Editing an antibody against a DNA methyltransferase

The target is a DNA methyltransferase from Actinomycetota, or possibly one domain of it. Its sequence is: MRDPSVRDERVLAVVSLVPPGNLVSYGDIAELLGECGFSCTARQVARALSEFGSSVPWWRVVQSGGTLAEQVLARARESLAAEGVVTDGRRVDLKGRRWHPDLDEVRAALAGSGLL

The site spans helices and neighbouring loops, with positive charges beside a hydrophobic patch. The binder is an antibody Fv, which starts as: VH: EVQLVESGGGLVQPGGSLRLSCAASGFTFSDYFMNWVRQAPGKGLEWVGEILNKRYRYTTHYAESVKGRFTISRDDSKNSLYLQMNSLKTEDTAVYYCARGEDDGDGGYDPNSYFQPWGQGTTVTVSS VL: DIVMTQTPLSLSVTPGQPASISCKSSQSLLLLGYGPQLNWVLQKPGQSPQRLIYEASNRDSGVPDRFSGSGSGTDFTLKISRVEAEDVGVYYCMQYLDLVTFGQGTKLEIK

This is the structural model for those sequences.
């Protein structure tokens, strides 16, 4: 098993900030990191969560259309329901629940974790 | 209607240089990452490298076999992808294909676009 | 580098009979929130490559339903339920989890 890179740790730190009942896409996380000066793609976000995401609210991160992949649907649905987020088949209301953080808030969290 | 067309192949001596082009049409070129793939005569497919889009500052990645000798670039205003090949070796003899990569127009990842379509290929021959 | 290993490298099939091609990766191709990061590509004689299947099991538009892909993690299979003459060519698996690598190819021929 590989050790997490600094990029992986940055992804985990930002995902940890997503509040209960809020949602983001993989691309949203990548864009927030990019705005902080750290190159990251949506696929790299998904990879970090696949390998190291068990301790962060990974169920709050969805595909850009609000779709949950079949492979995670049952686990994600349970956690989302506990936060008052309704799933309709494989879809959630990403547009209505989208997290829009202040960039300074994201930077502060990264600084607090030594990841700037 | 989605189409990729390579050009610029030819015969070149070892140590020489050649620039390949790939013209794209039928899709919003600037939304996509792009790839080069090659196939030596009688051999399998070998990935050469990729170039990301403007969101990621056109970052490139290369296979180890070409790193330092090949440079991928793009011109979004011309819907064109380029491969500059320097210090060519006989091992670089191949048909070169361009292929569409990741759709990243709004910062999302859509694997449905990965390596579809492919161009028709252009042949590079490196020999004395 | 993620290594992709295909078996068999050559396959000769009587028309109407099934065919099965195996592809193994040196690392898991699972990606959270998505399917496995693996495509199947066919290169027919004298043609450029064309994608058949993406994310291990999703057929492209226009690909006949006799083609099916399966697998997860490191072990993947392409099956053709009844081989037809038009299916001849070289089949490649490819991973796109970390850069891109192809399997060696499997040449399918008709007996």
């Amino acid at each position: 098993m590989r050790d997490p890179s600094v990029r992986d740790e940055r992804v985990l730190a930002v995902v940890s900030l997503v509040p209960p009942g809020n949602l983001v896409s993989y691309g949203d996380i990548a864009e927030l990191l990019g705005e902080c000066g750290f190159s990251c793609t949506a696929r790299q976000v998904a990879r970090a969560l696949s390998e190291f995401g068990s301790s962060v609210p990974w169920w709050r991160v969805v595909q850009s259309g609000g779709t949950l992949a079949e492979q995670v649907l049952a686990r994600a649905r349970e956690s989302l329901a506990a936060e008052g987020v309704v799933t309709d088949g494989r879809r959630v209301d990403l547009k209505g629940r989208r997290w829009h953080p202040d960039l300074d808030e994201v930077r502060a969290a990264l600084a607090g974790s030594g990841l700037l | 209607e989605v189409q990729l067309v390579e050009s610029g192949g030819g015969l070149v001596q070892p140590g020489g240089s050649l620039r390949l082009s790939c013209a794209a049409s039928g899709f919003t070129f600037s939304d996509y990452f792009m790839n080069w793939v090659r196939q030596a005569p009688g051999k399998g497919l070998e990935w050469v490298g990729e170039i990301l889009n403007k969101r990621y500052r056109y970052t490139t990645h290369y296979a180890e076999s070409v790193k330092g000798r090949f440079t991928i670039s793009r011109d979004d205003s011309k819907n064109s992808l380029y491969l500059q090949m320097n210090s060519l070796k006989t091992e670089d003899t191949a048909v070169y294909y361009c292929a569409r990569g990741e759709d990243d127009g709004d910062g999302g990842y859509d694997p449905n676009s990965y390596f579809q379509p492919w161009g028709q290929g252009t042949t590079v021959t490196v020999s004395s | 580098d993620i290594v992709m290993t295909q078996t068999p490298l050559s396959l000769s099939v009587t028309p109407g009979q099934p065919a099965s091609i195996s592809c193994k990766s040196s690392q898991s191709l699972l990606l959270l929130g998505y399917g496995p990061q693996l495509n199947w590509v066919l290169q027919k004689p004298g043609q450029s490559p064309q994608r058949l299947i993406y994310e291990a099991s999703n057929r492209d538009s226009g690909v006949p339903d006799r083609f099916s892909g399966s697998g997860s993690g490191t072990d993947f299979t392409l099956k053709i339920s009844r081989v037809e003459a038009e299916d001849v060519g070289v089949y490649y698996c490819m991973q796109y989890l970390d850069l891109v690598t192809f399997g060696q190819g499997t040449k399918l021929e008709i007996k």

Binder residues are marked HC (heavy chain) or LC (light chain), unmarked residues are the target's, and numbering is sequential along each chain. All structures and outcomes here are computed, and none has been checked by experiment. Each candidate edits the working design, the best so far, and replaces it only if predicted to bind better.

HC F33 rests on T41, HC R55 grazes E31, and the backbone of LC G33 hydrogen-bonds to Q63. Does a candidate with HC F33I, HC R55K and LC G33V outperform the start? No, it is predicted to underperform. The valine reaches Y26 and A69, but the isoleucine loses T41, the binder shifts, and LC L32 loses contact with Y26 and L49. Those losses may outweigh the gains.

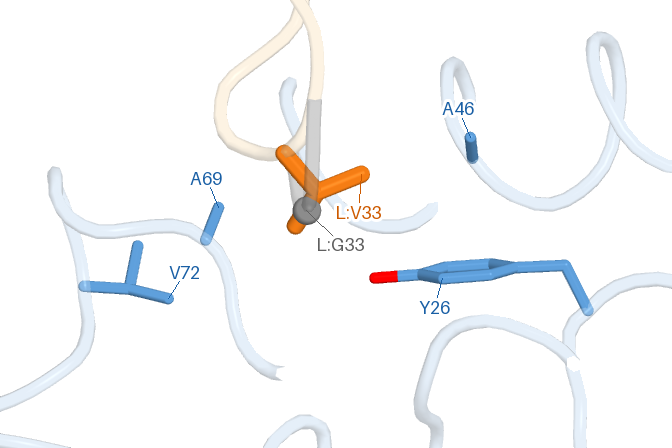
LC G33V near Y26 and A69, with the old side chain gray, the new one orange and target residues blue. These views use one predicted model apiece and draw its polar contacts as dashes; the text follows the consensus of the predictions, so the two can differ.

LC P36 only brushes Q71. What's the likely effect of LC P36M? Likely a loss in binding. Methionine does no more with Q71, and LC L97 loses R47, although LC Q37 gains a hydrogen bond to R43. Proline's rigidity may help shape this loop.

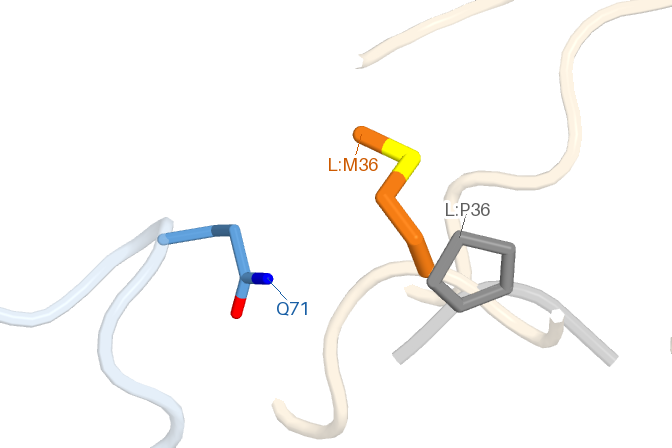
LC P36M beside Q71.

LC Y34 lies against Y26, A46 and Q63, while LC D98 forms a salt bridge with R47. Is the effect of LC Y34F plus LC D98L positive, negative or null? Predicted affinity is about unchanged. Phenylalanine preserves the ring's contacts, while leucine hardly reaches R47, suggesting that the salt bridge is dispensable here.

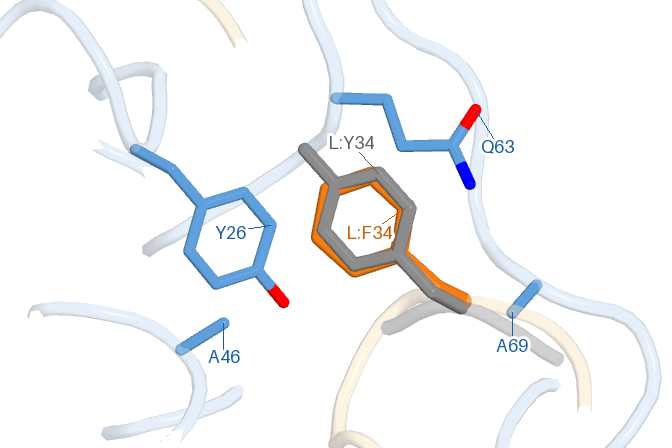
LC Y34F among Y26, A46 and Q63.

HC Y56 covers C40 and T41, and HC Y114 hydrogen-bonds to R43. LC L32 nestles among L49, S50, W58 and V72. Would HC Y56T, HC Y114K and LC L32I be worth keeping? No, predicted binding declines. Isoleucine retains the packing but loses a backbone bond to Y26, threonine only grazes T41, and lysine puts a positive charge near R43. Repulsion and lost heavy-chain contact are plausible causes.

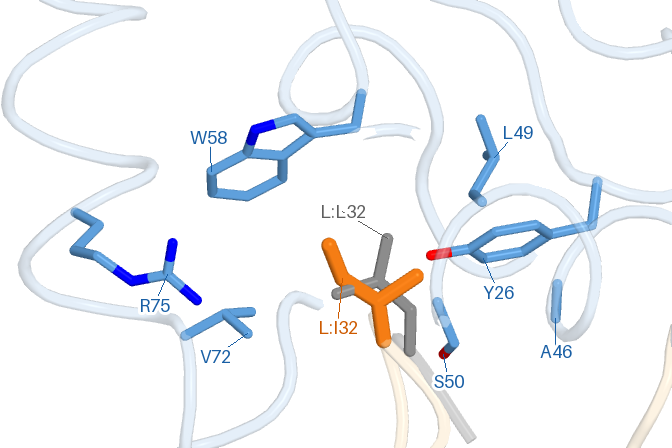
LC L32I among L49, S50, W58 and V72.

HC G108 skims G27, A42 and S64, and LC G33 holds Q63 through its backbone. Are HC G108L and LC G33R bad news? Yes, predicted binding is far worse. Leucine makes a backbone bond to S64 and arginine engages Y26 and A69, but the binder shifts, and LC L32 loses L49 and its backbone bonds to Y26 and S50. Both candidates replacing LC G33 disturb this neighbour, so space may be tight.

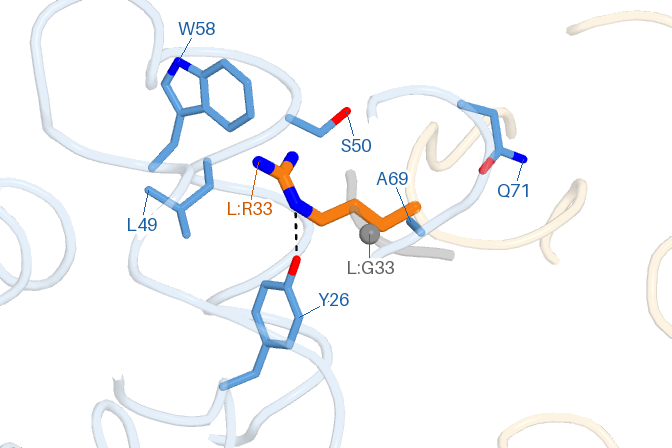
LC G33R with Y26, L49, S50 and A69.

HC G107 has only glancing contact with G27 and A42. Does HC G107Y outperform the working design? No, they are predicted to perform alike. The ring settles against G27, A30 and E31, but covering that surface apparently adds little.

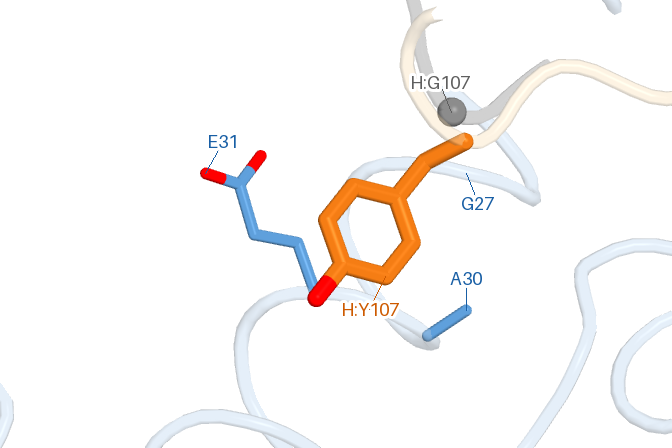
HC G107Y beside G27, A30 and E31.

HC Y109 leans on A42 and R43, HC Y114 bonds to R43, and LC L32 occupies the hydrophobic patch. What should we expect from HC Y109D, HC Y114N and LC L32P? A large predicted loss in binding. The binder moves, both heavy-chain positions lose their grip on R43, and proline touches only S50. Proline cannot donate a backbone hydrogen bond, which may compound the loss of the two rings.

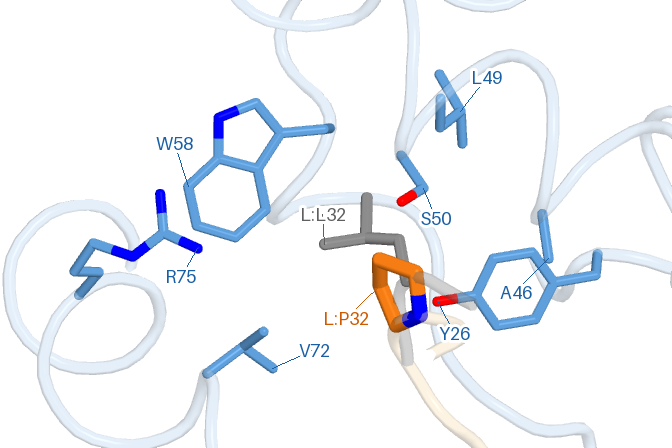
LC L32P with Y26, L49, S50 and W58.

HC G108 sits loosely by S64, and LC D98 pairs with R47. Is the effect of HC G108Y with LC D98F positive, negative or null? Negative, by prediction. The rings rest on S64 and R47 respectively, and the salt bridge disappears. Since its loss was tolerated earlier, replacing the flexible glycine may be the problem, though neither edit is tested alone.

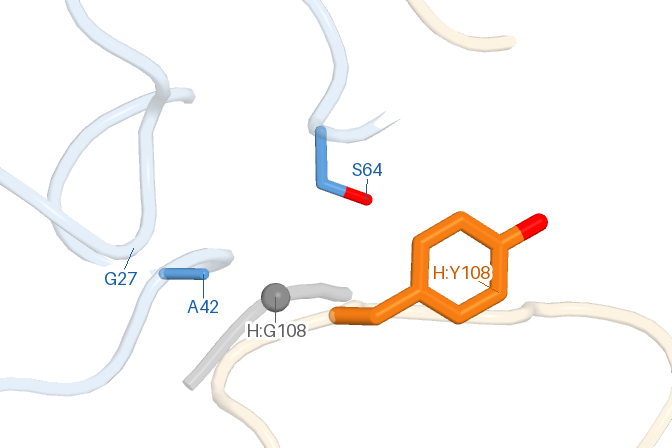
HC G108Y near G27, A42 and S64.

LC L97 rests against R47. Would LC L97Y be worth keeping? Yes, predicted binding improves, and this becomes the working design. Tyrosine still contacts R47 and also reaches E51, packing against it and forming a hydrogen bond. A ring with a polar tip seems well suited to these charged neighbours.

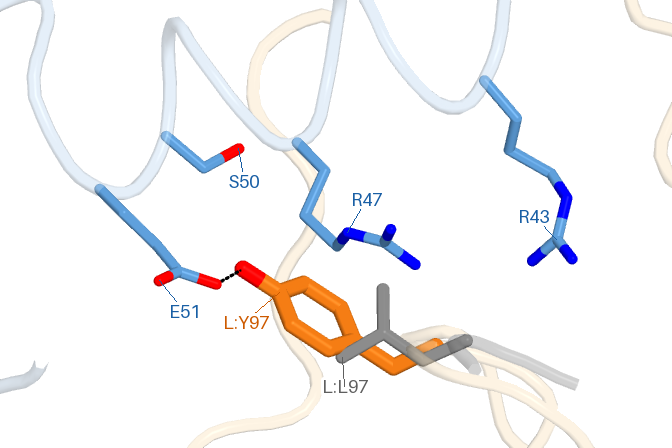
LC L97Y beside R47 and E51.

With LC Y97 now spanning R47 and E51, is LC Y97R bad news? Yes, binding is predicted to weaken, so tyrosine stays. Arginine forms a salt bridge with E51 but sits close to the positive R47. Repulsion and lost packing probably cost more than the bridge provides.

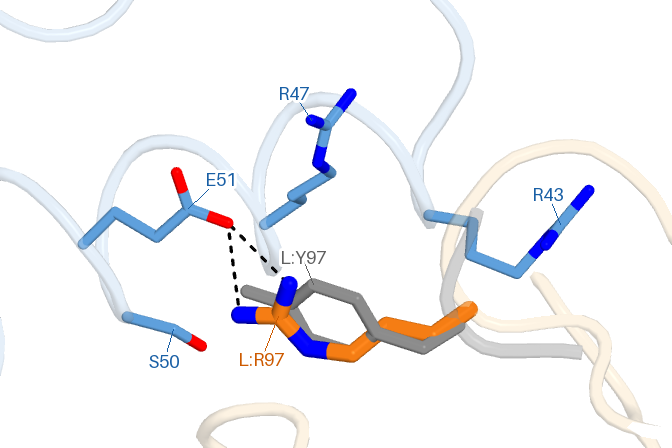
LC Y97R beside R47 and E51.

HC Y56 contacts C40 and T41, and LC L32 sits in the hydrophobic patch. LC Y34 touches Y26, A46 and Q63, with a backbone bond to Q71. Does combining HC Y56M, LC L32M and LC Y34K beat the working design? No, it is predicted to underperform. HC M56 keeps its contacts, but LC M32 loses W58 and V72, and LC K34 merely brushes Q63 and Q71. Flexible side chains may fit here less snugly than a branched one and a ring.

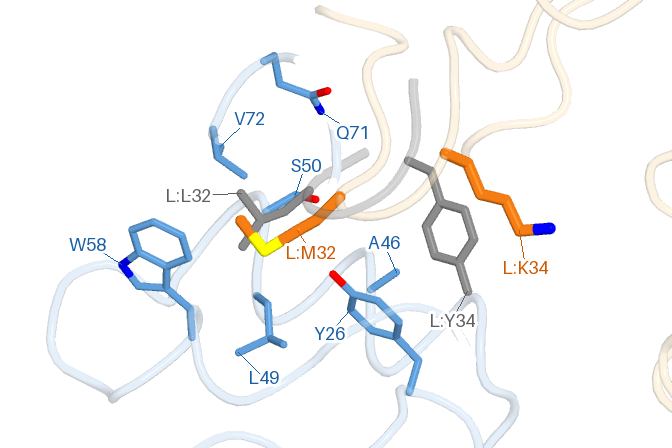
LC L32M and LC Y34K with Y26, W58, Q71 and V72.

LC L30 grazes S50 and Q71, while LC L32 meets L49, S50, W58 and V72. What's the likely effect of LC L30N with LC L32I? Likely a gain in binding, and both edits are carried forward. Asparagine only skims S50, while isoleucine trades V72 for A46 and loses the backbone bond to Y26. These contacts don't clearly explain the gain, and LC L32I also appeared in a losing candidate, so neither edit earns sole credit.

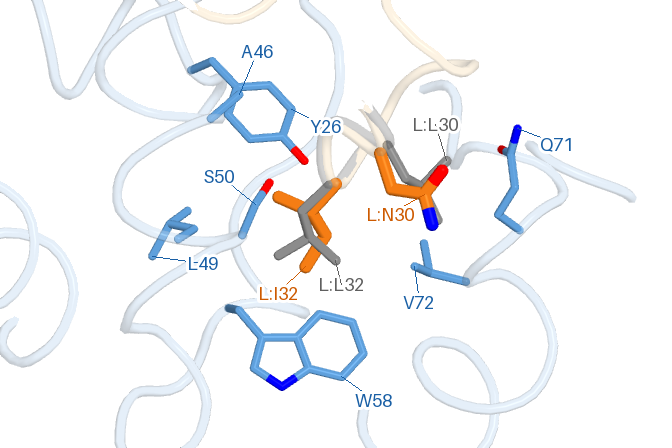
LC L30N and LC L32I with A46, L49, S50 and W58.

HC Y56 lies on C40 and T41, whereas HC G101 and HC D103 make no consistent target contact. Is the effect of HC Y56H, HC G101A and HC D103F positive, negative or null? The predicted effect is positive, and all three join the working design. Histidine keeps only T41, the other two still have no steady partner, and LC Q37 gains a hydrogen bond to R43. That bond also appears in losing candidates, so the cause is unclear and might involve loop shape.

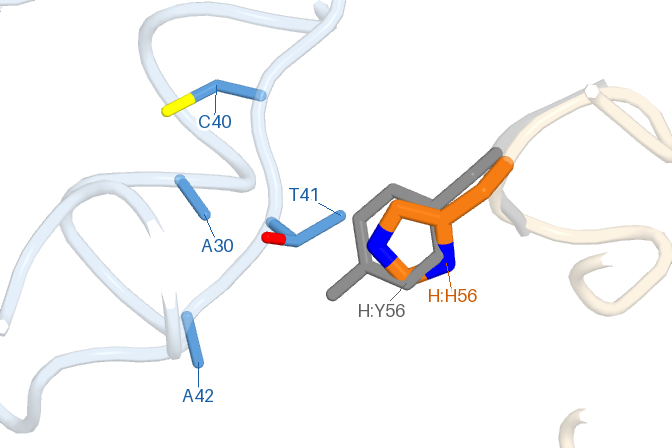
HC Y56H near C40 and T41.

LC Y34 now touches Y26 and Q63 and bonds to Q71 through its backbone. Would LC Y34W be worth keeping? Not especially, as predicted binding barely changes. Tryptophan picks up A46 but loses the Q71 bond, perhaps an even trade, so tyrosine stays.

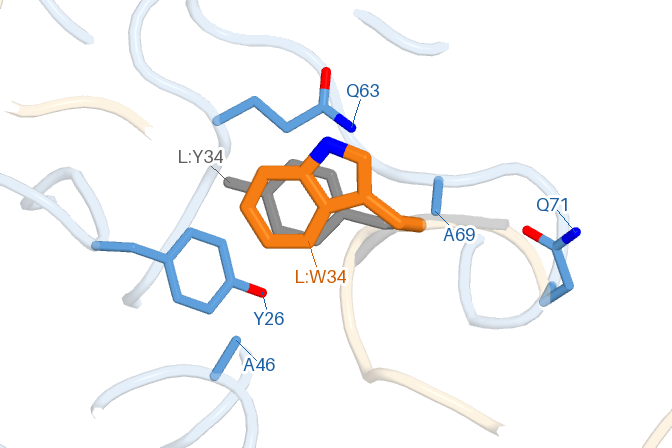
LC Y34W among Y26, A46, Q63 and Q71.

The best design carries HC Y56H, HC G101A, HC D103F, LC L30N, LC L32I and LC L97Y. It has a confidently modelled interface and is predicted to bind far better than the start. Its sequence is: VH: EVQLVESGGGLVQPGGSLRLSCAASGFTFSDYFMNWVRQAPGKGLEWVGEILNKRHRYTTHYAESVKGRFTISRDDSKNSLYLQMNSLKTEDTAVYYCARAEFDGDGGYDPNSYFQPWGQGTTVTVSS VL: DIVMTQTPLSLSVTPGQPASISCKSSQSLNLIGYGPQLNWVLQKPGQSPQRLIYEASNRDSGVPDRFSGSGSGTDFTLKISRVEAEDVGVYYCMQYYDLVTFGQGTKLEIK

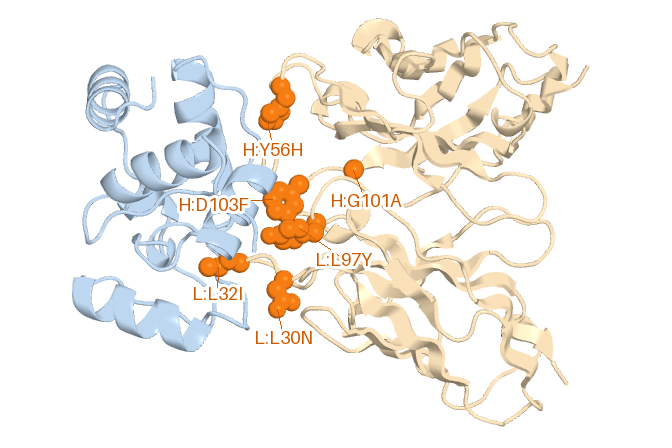
The final complex, with the target pale blue, the binder pale orange and side chains that differ from the start as orange spheres.

For this target, the predictions favor an interface carried mainly by the light chain. A branched hydrophobic residue, LC I32, sits among A46, L49, W58 and V72, and in the final model its backbone bonds to both Y26 and S50. Around it are the hydrophobic LC L31 on A46 and R47, the tiny LC G33 at Q63, and LC Y34, where other aromatic rings also seem acceptable. The charged helix suits polar partners: LC Q37 and the LC Y96 backbone at R43, the apparently replaceable LC D98 at R47, and LC Y97 across R47 and E51, the only gain traced to a single edit. HC H56 adds a ring against T41.

The predictions argue against positive charges near R43 or R47 and against swapping LC P36 for methionine. Less certainly, since these edits came in groups, they also discourage bulk in place of LC G33 or HC G108, proline in the hydrophobic patch, and losing the ring of LC Y34.